# A small helical binder on pyruvate formate-lyase-activating enzyme

Let's start with the surface our binder covers. The target is pyruvate formate-lyase-activating enzyme from the PVC group of bacteria, possibly just one domain of it. The site has a winding loop near the start of the chain, a helical stretch with aromatic side chains on one side, and loops bearing histidine and methionine on the other. A 66-residue minibinder meets this surface with its first two helices.

Here is the target: MTIEEARAVRGRISAFESCGTVDGPGLRTVVFMQGCPLRCLYCHNPETWEFGGGDEYTAGEVFDEISKYRNFWKSSGGGVTFSGGEPMSRPRFLEALLQLCRAEGIHTVVDTSGFTLITETVKRIVERTDLFLLDIKSVNANMHQIITGESNRNTMAFAEYLASVKKPVWMRYVIVPRLNDRVHCLEKLARWAKAQGNIERVELLPFHKMGEWKWKKYELPYRLSETWEPGAEEVEEYAGIFRAAGLMVE

And here is the starting binder: MPTFEELFPSHTDQDIARAIHFLHLRLRGRDRRRFKREVRLYQRYGSREELIRYLRRTHDFVKRNA

Modelled complex:
């Protein structure tokens, strides 16, 4: 599509984070796109679930808003991260945003669960993205279903597609005790991740309850009230599994 | 070094972004890693006022160690 066509594409935004510190390299502007098909037990952004929520924007309006922060990107090695909900659930809008960024040499990150089909539009999204933050909830399909409401089939296929085109990936894994922390499953995931060849970094994140107040605010049942938050020693033990497979763990 | 209020007087979204950028450039090692983590937590789970207080405290730390 032309730049003018891209600027006219409409979508919905939940929020902007002008200067994010942890969603890819450097300092980044984070765009929280609205809508998510998943219902993760530990979701910190349940306000992004509803596809009709947030505010309507054209891609041009989003691009103009985020461009206010270009100087912070350049000096820090940063750029723009598209997150949300699930950015891949609005593929035409995401494609337009990536095209606008790429035309200006802006570094782009897509923060995704990988819950998508691999369409021609998705292939163009992958082409126009510099780095994926890929959230894998479990290597076990049944556990992935329990945590997210969906099997991991699409997520794993998307990860393998990214590997086939040598797209850089930072894999994120939120450790939820007694759900996705079984050693043999982590060993399997680590071997799989190493075999992909394009996973440059593994980020192990402890489950935490800091988002529970949002679930209360929206009158959503929080099923992890009795689940403990892993401590630093627990996380470091899990990190050892991934490092033993030859992966870089942050 | 100027005070936090002299550098970032309006506490607008732009001033907050400028403050985060300013402090990120001046922190190193474990202090930078802690800063990045704490800013994320305040941005996602705290109030605007709590974030501003954290940035002010971090500026005081940077100023003392300049």
């Amino acid at each position: 599509m032309t730049i003018e066509e891209a600027r006219a594409v409409r979508g919905r935004i939940s929020a902007f984070e002008s200067c994010g510190t942890v969603d890819g390299p450097g300092l980044r502007t984070v765009v929280f796109m609205q809508g998510c098909p998943l219902r993760c037990l530990y979701c910190h952004n349940p306000e992004t679930w509803e596809f009709g929520g947030g505010d309507e924007y054209t891609a041009g309006e989003v691009f103009d808003e985020i461009s206010k922060y270009r100087n912070f990107w350049k000096s820090s090695g940063g750029g723009v991260t598209f997150s949300g909900g699930e950015p891949m659930s609005r593929p035409r809008f995401l494609e337009a945003l990536l095209q606008l960024c790429r035309a200006e040499g802006i570094h782009t990150v897509v923060d995704t669960s990988g819950f998508t089909l691999i369409t021609e539009t998705v292939k163009r999204i992958v082409e126009r993205t510099d780095l994926f933050l890929l959230d894998i909830k479990s290597v076990n399909a049944n556990m992935h279903q329990i945590i997210t409401g969906e099997s991991n089939r699409n997520t794993m296929a998307f990860a393998e597609y990214l590997a086939s085109v040598k797209k850089p990936v930072w894999m994120r894994y939120v450790i939820v005790p007694r759900l996705n922390d079984r050693v043999h499953c982590l060993e399997k995931l680590a071997r799989w991740a190493k075999a992909q060849g394009n996973i440059e970094r593994v980020e192990l994140l402890p489950f935490h309850k800091m988002g529970e107040w949002k679930w209360k605010k929206y009158e959503l049942p929080y099923r992890l009230s009795e689940t403990w938050e892993p401590g630093a020693e627990e996380v470091e033990e899990y990190a050892g599994i991934f490092r033993a497979a030859g992966l870089m763990v942050e | 070094m100027p005070t936090f209020e002299e550098l970032f007087p309006s506490h607008t979204d732009q001033d907050i972004a400028r403050a985060i950028h300013f402090l990120h450039l001046r922190l190193r090692g474990r202090d930078r890693r802690r800063f990045k983590r704490e800013v994320r937590l305040y941005q996602r789970y705290g109030s605007r006022e709590e974030l501003i207080r954290y940035l002010r405290r971090t500026h005081d730390f940077v100023k003392r160690n300049a």

Nothing here is measured in a laboratory: the structures and the effects on binding are all computed predictions. At each step, a script makes a change to the best design so far, which we call the parent.

## Contacts with the target's Thr21 and Phe72

We begin with Val39Ile, and our model estimates that it leaves binding about the same. This position in the binder's second helix rests against the target's Thr21, as either valine or isoleucine. The extra carbon finds no new partner, and the parent stays.

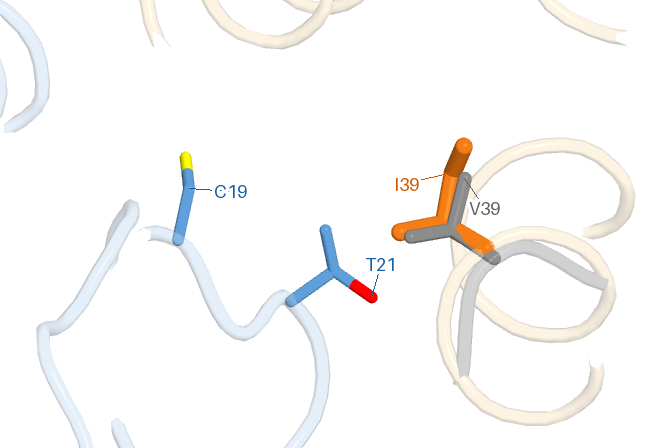
Val39Ile near the target's Cys19 and Thr21, with the old side chain in gray, the new one in orange and target residues in blue. Dashes in these pictures mark polar contacts in a single prediction; the text follows the consensus of the predictions, so the two can differ.

Next, Arg18Leu on the target: a probable impairment, by our prediction. Arginine, in the first helix, lies against the target's Phe72. With leucine, the model cannot place the binder reliably, so we have no new contacts to read. Perhaps the ring suits arginine's reach and flat, charged tip. We keep arginine.

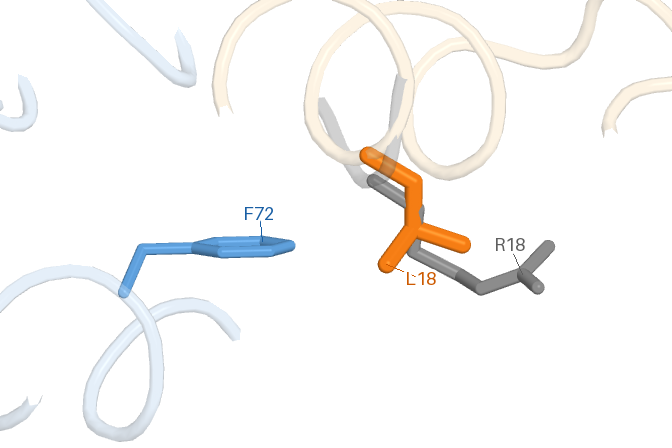
Arg18Leu beside the target's Phe72.

## The far end of the second helix

Variant Tyr45Asn, assessed against the target, shows essentially no change in predicted affinity. The tyrosine hydrogen-bonds to the target's His44 and touches His208, Met210 and Gly211, while the smaller asparagine reaches only Met210. The contacts don't explain why giving up so much costs so little. The parent stands.

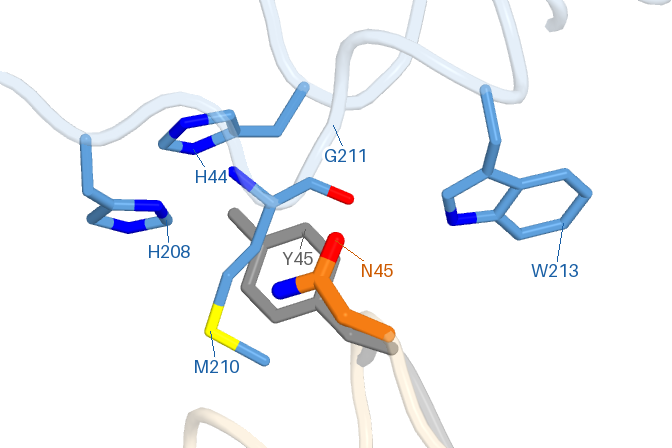
Tyr45Asn among the target's His44, His208, Met210 and Gly211.

In the Arg44His variant, the binder's modelled hold on the target is about unchanged. Arginine forms salt bridges with the target's Glu17 and Asp23 and leans on Phe32. Histidine gives these up and touches the target's own His44, while the binder's Ile20 picks up the target's Leu27. Either the new contacts compensate, or the salt bridges are worth less than they look. Arginine stays.

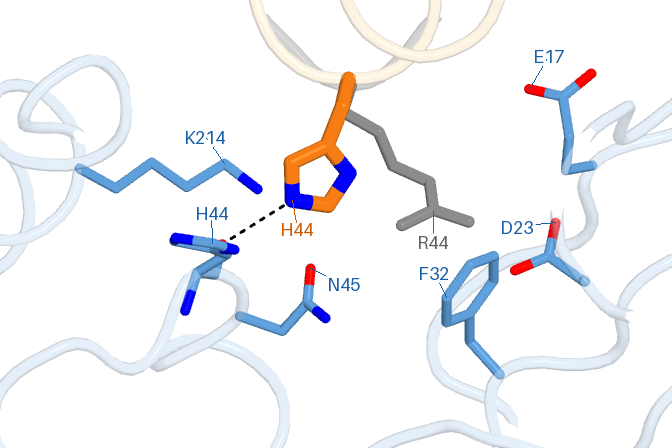
Arg44His with the target's Glu17, Asp23, Phe32 and His44.

Now Gln43Leu, and its predicted consequence for complex formation: a loss. Glutamine sits against the target's Glu17 and hydrogen-bonds to the backbone of Cys19. The leucine variant has no dependable docked structure. Leucine's side chain cannot hydrogen-bond, so it plausibly leaves that polar backbone without a partner. We set it aside.

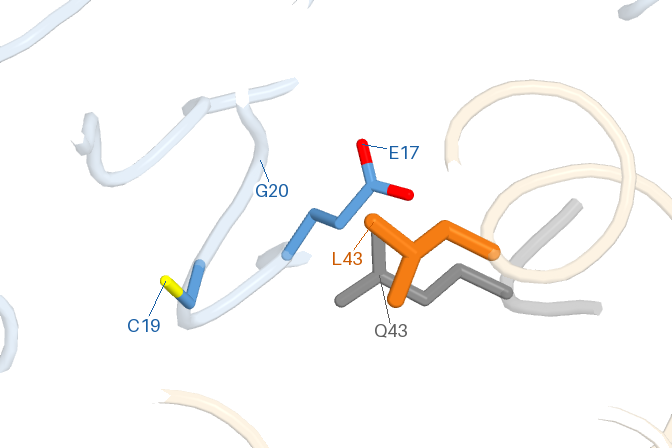
Gln43Leu next to the target's Glu17, Cys19 and Gly20.

## The central loop and the aromatic patch

In the Lys36Trp variant, the computed bond with the target is weaker than in the parent. Lysine, in the second helix, lies along the target's Thr21 and hydrogen-bonds to it through its own backbone. With tryptophan, the binder's placement becomes uncertain. A broad, rigid ring may be hard to fit so near the loop, and lysine remains.

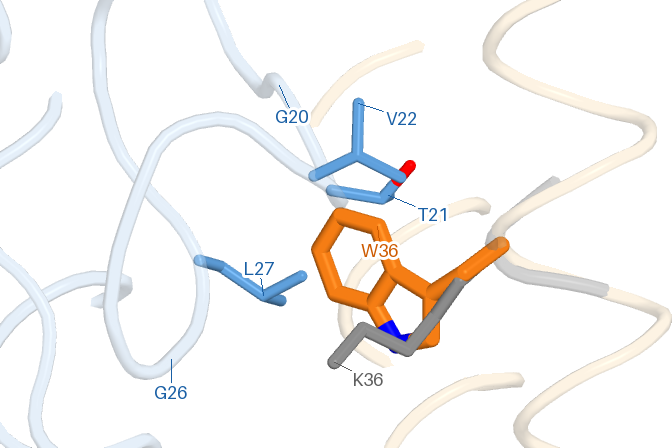
Lys36Trp, laid onto the parent's pose, near the target's Gly20, Thr21 and Val22.

Our model estimates that Arg18Ile diminishes binding. As with leucine, arginine's contact with the target's Phe72 gives way to a complex the model cannot settle on. A short, branched hydrocarbon seems a poor substitute here, even beside an aromatic ring. The parent is unchanged.

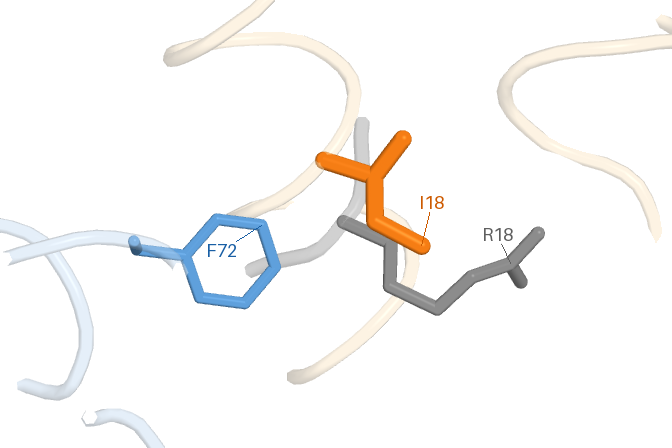
Arg18Ile beside the target's Phe72.

## Along the first helix

His24Tyr on the target: a probable improvement in modelled binding. Histidine touches the target's Leu27, and tyrosine keeps that contact while extending to Ser76. The larger, less polar ring likely covers the leucine better and bridges the loop and the neighbouring helix. This variant becomes the parent.

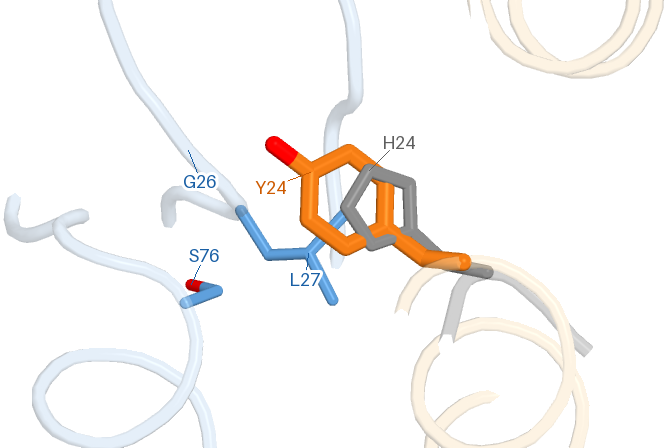
His24Tyr with the target's Gly26, Leu27 and Ser76.

Variant Gln14Tyr, set against the target, shows a large gain in predicted affinity. Glutamine has no consistent partner, whereas tyrosine nestles against the target's Tyr69 and Phe72. The binder's Ile20 also gains Leu27, though we saw that with Arg44His without a net benefit. The likelier explanation is the new cluster of rings, which can bury nonpolar surface on both proteins. We carry Tyr14 forward along with Tyr24.

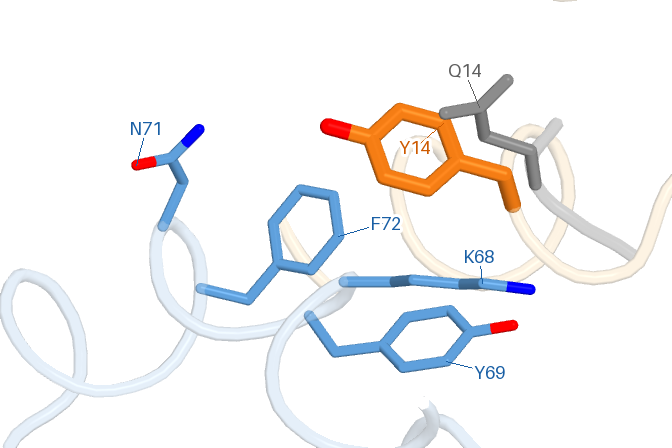
Gln14Tyr near the target's Lys68, Tyr69, Asn71 and Phe72.

In the Ala17Pro variant, the binder's predicted hold is weaker. Both residues touch the target's Cys19, Tyr69 and Phe72. Farther away, the binder's Arg44 loses its salt bridge to Glu17, and its Gln43 gains a hydrogen bond to that glutamate. Proline lacks the backbone hydrogen that a helix uses for bonding, so it may distort the helix and shift the fit. We keep alanine.

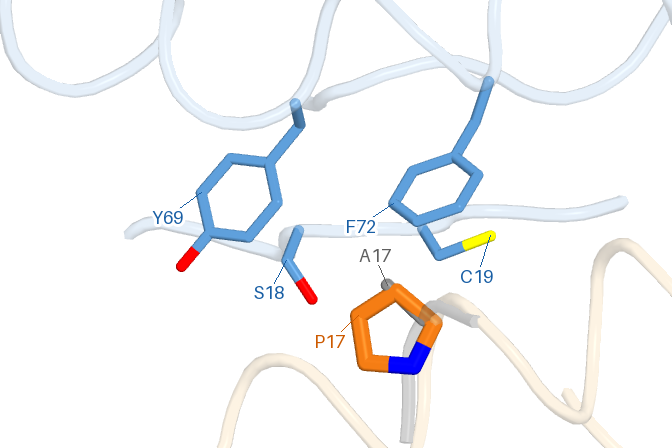
Ala17Pro among the target's Cys19, Tyr69 and Phe72.

Then Ile20Val, and what it is expected to mean for forming the complex: a loss. Isoleucine spans the target's Cys19 and Leu27, but valine, one carbon shorter, reaches only Cys19. That probably leaves a gap in the nonpolar packing, and isoleucine stays.

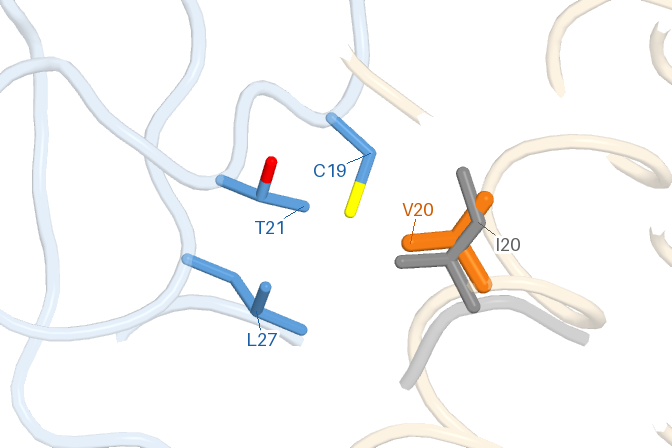
Ile20Val with the target's Cys19, Thr21 and Leu27.

With Ala17Arg, the modelled bond with the target is far weaker than in the parent. Alanine's methyl group tucks in among the target's Cys19, Tyr69 and Phe72, while the arginine variant yields no trustworthy arrangement. There is probably no room for a long, charged side chain. Taken with proline, this suggests a position for something small and comfortable in a helix. Alanine remains.

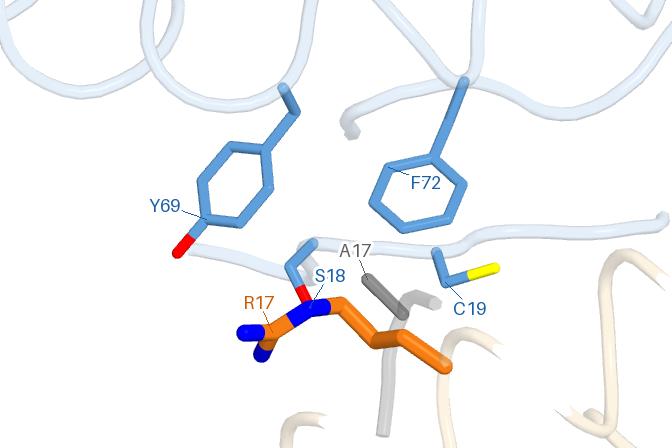
Ala17Arg near the target's Ser18, Cys19, Tyr69 and Phe72.

Our model estimates that Arg18Trp reduces binding. Tryptophan keeps the contact with the target's Phe72, but the binder's Ala17 loses Cys19. Its Arg44 also loses the salt bridge to Glu17, which Gln43 now hydrogen-bonds. Touching Phe72 is evidently not enough. Leucine, isoleucine and tryptophan all lack arginine's charge and long, flexible chain, and either feature could matter. We stay with the parent.

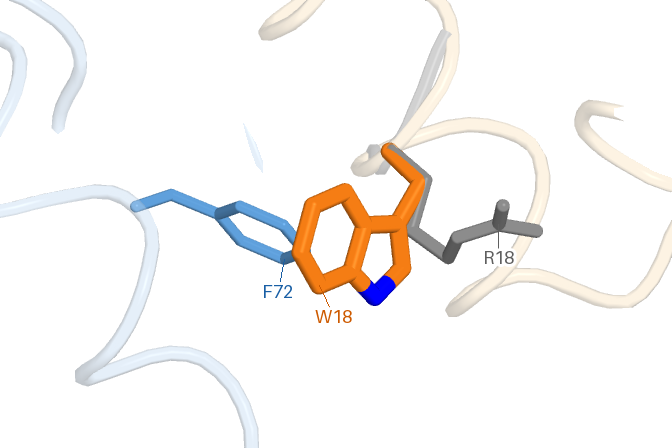
Arg18Trp beside the target's Phe72.

Tyr24Phe on the target: probably a wash, the calculation says. Without the hydroxyl, the ring still meets the target's Leu27 and Ser76. So the earlier gain over histidine seems to come from the six-membered ring itself. Tyrosine stays in the parent.

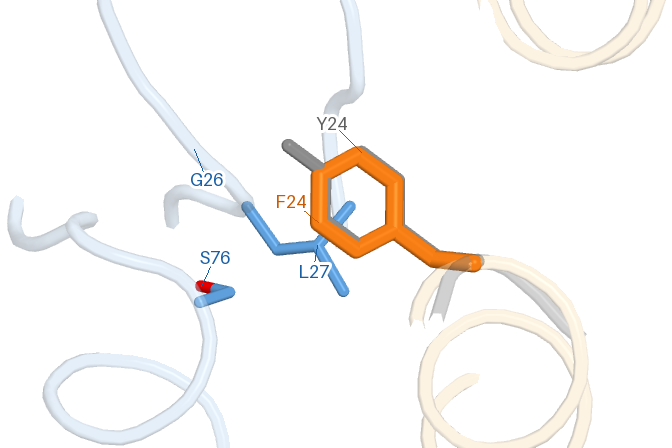
Tyr24Phe with the target's Gly26, Leu27 and Ser76.

## The second helix beside the target's Thr21 and Val22

Variant Arg40Tyr, judged against the target, gives a gain in computed affinity. Both side chains lie against the target's Val22, so the contacts alone don't explain the difference. An uncharged ring may simply make a better cover for a nonpolar valine. Tyr40 joins Tyr14 and Tyr24 in the new parent.

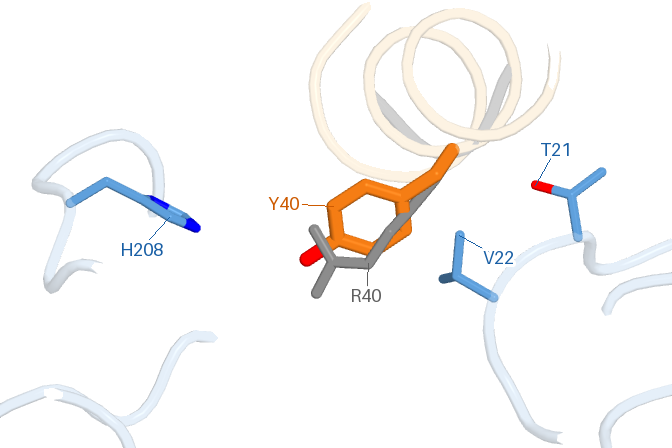
Arg40Tyr near the target's Thr21, Val22 and His208.

In the Lys36Arg variant, the binder's expected grip is about the same. Arginine preserves lysine's contact and backbone hydrogen bond with the target's Thr21, and adds a hydrogen bond to that residue's backbone. The binder's Tyr24 also touches the target's Gly26. These additions bring no clear advantage, so we keep lysine.

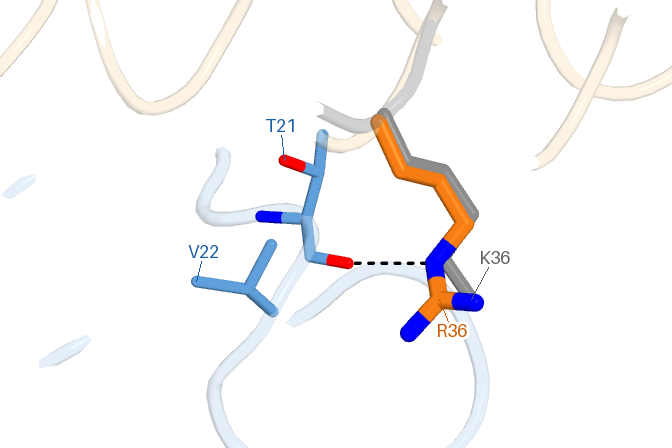
Lys36Arg beside the target's Thr21 and Val22.

For Lys36Gln, the predicted consequence for complex formation is no real difference. Glutamine also retains lysine's interactions with the target's Thr21 and adds a hydrogen bond to its backbone. Positive charge therefore looks optional. Lysine, arginine and glutamine are all slender, flexible and polar, which may be what sets them apart from tryptophan. The parent stays.

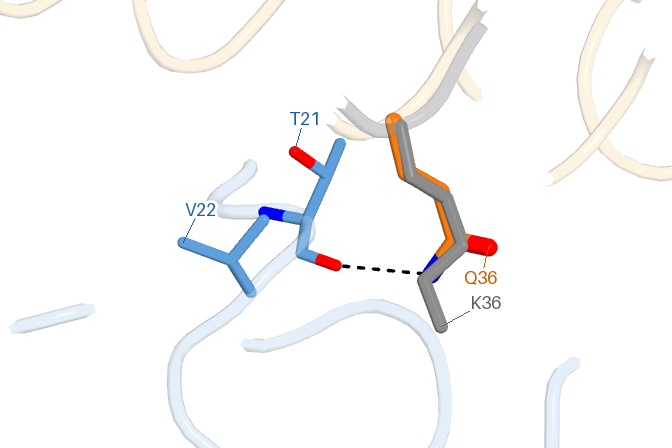
Lys36Gln beside the target's Thr21 and Val22.

## The whole interface

The best design carries Gln14Tyr, His24Tyr and Arg40Tyr. It is predicted to bind far better than the starting design, and its interface is modelled with confidence.

Here is its sequence: MPTFEELFPSHTDYDIARAIHFLYLRLRGRDRRRFKREVYLYQRYGSREELIRYLRRTHDFVKRNA

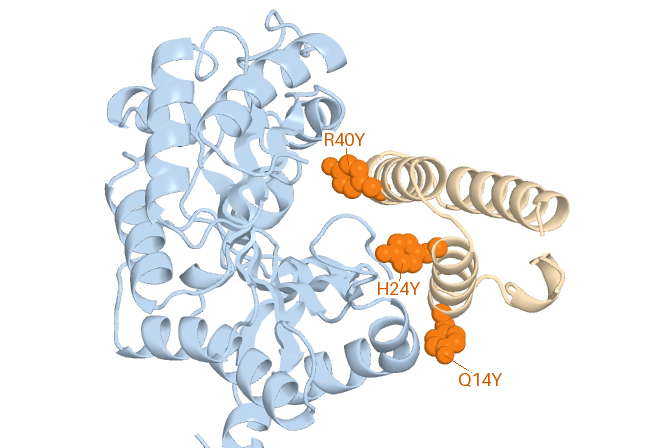
The final complex, with the target in pale blue, the binder in pale orange and the side chains that differ from the start as orange spheres.

So what does this target want? The predictions favor aromatic rings over its nonpolar patches: above all tyrosine at binder position 14 against the target's Tyr69 and Phe72, then tyrosine or phenylalanine at 24 against Leu27 and Ser76, and tyrosine at 40 against Val22. Along the first helix, they favor a small alanine at 17, arginine at 18, and isoleucine at 20, long enough to reach Leu27. The binder's His21 also touches Leu27 and Phe72 and hydrogen-bonds to Ser75, but its importance is untested.

On the second helix, the predictions favor a flexible polar side chain at 36 and a glutamine at 43 that can hydrogen-bond to the target's backbone. Positions 39, 44 and 45 look more forgiving, each tolerating the substitution tried. They argue against proline or arginine at 17, hydrophobic replacements at 18, shortening at 20, tryptophan at 36 and leucine at 43. In these models, a ring helps where it has nonpolar surface to cover and room to sit, while the snug and polar spots beside it call for something else.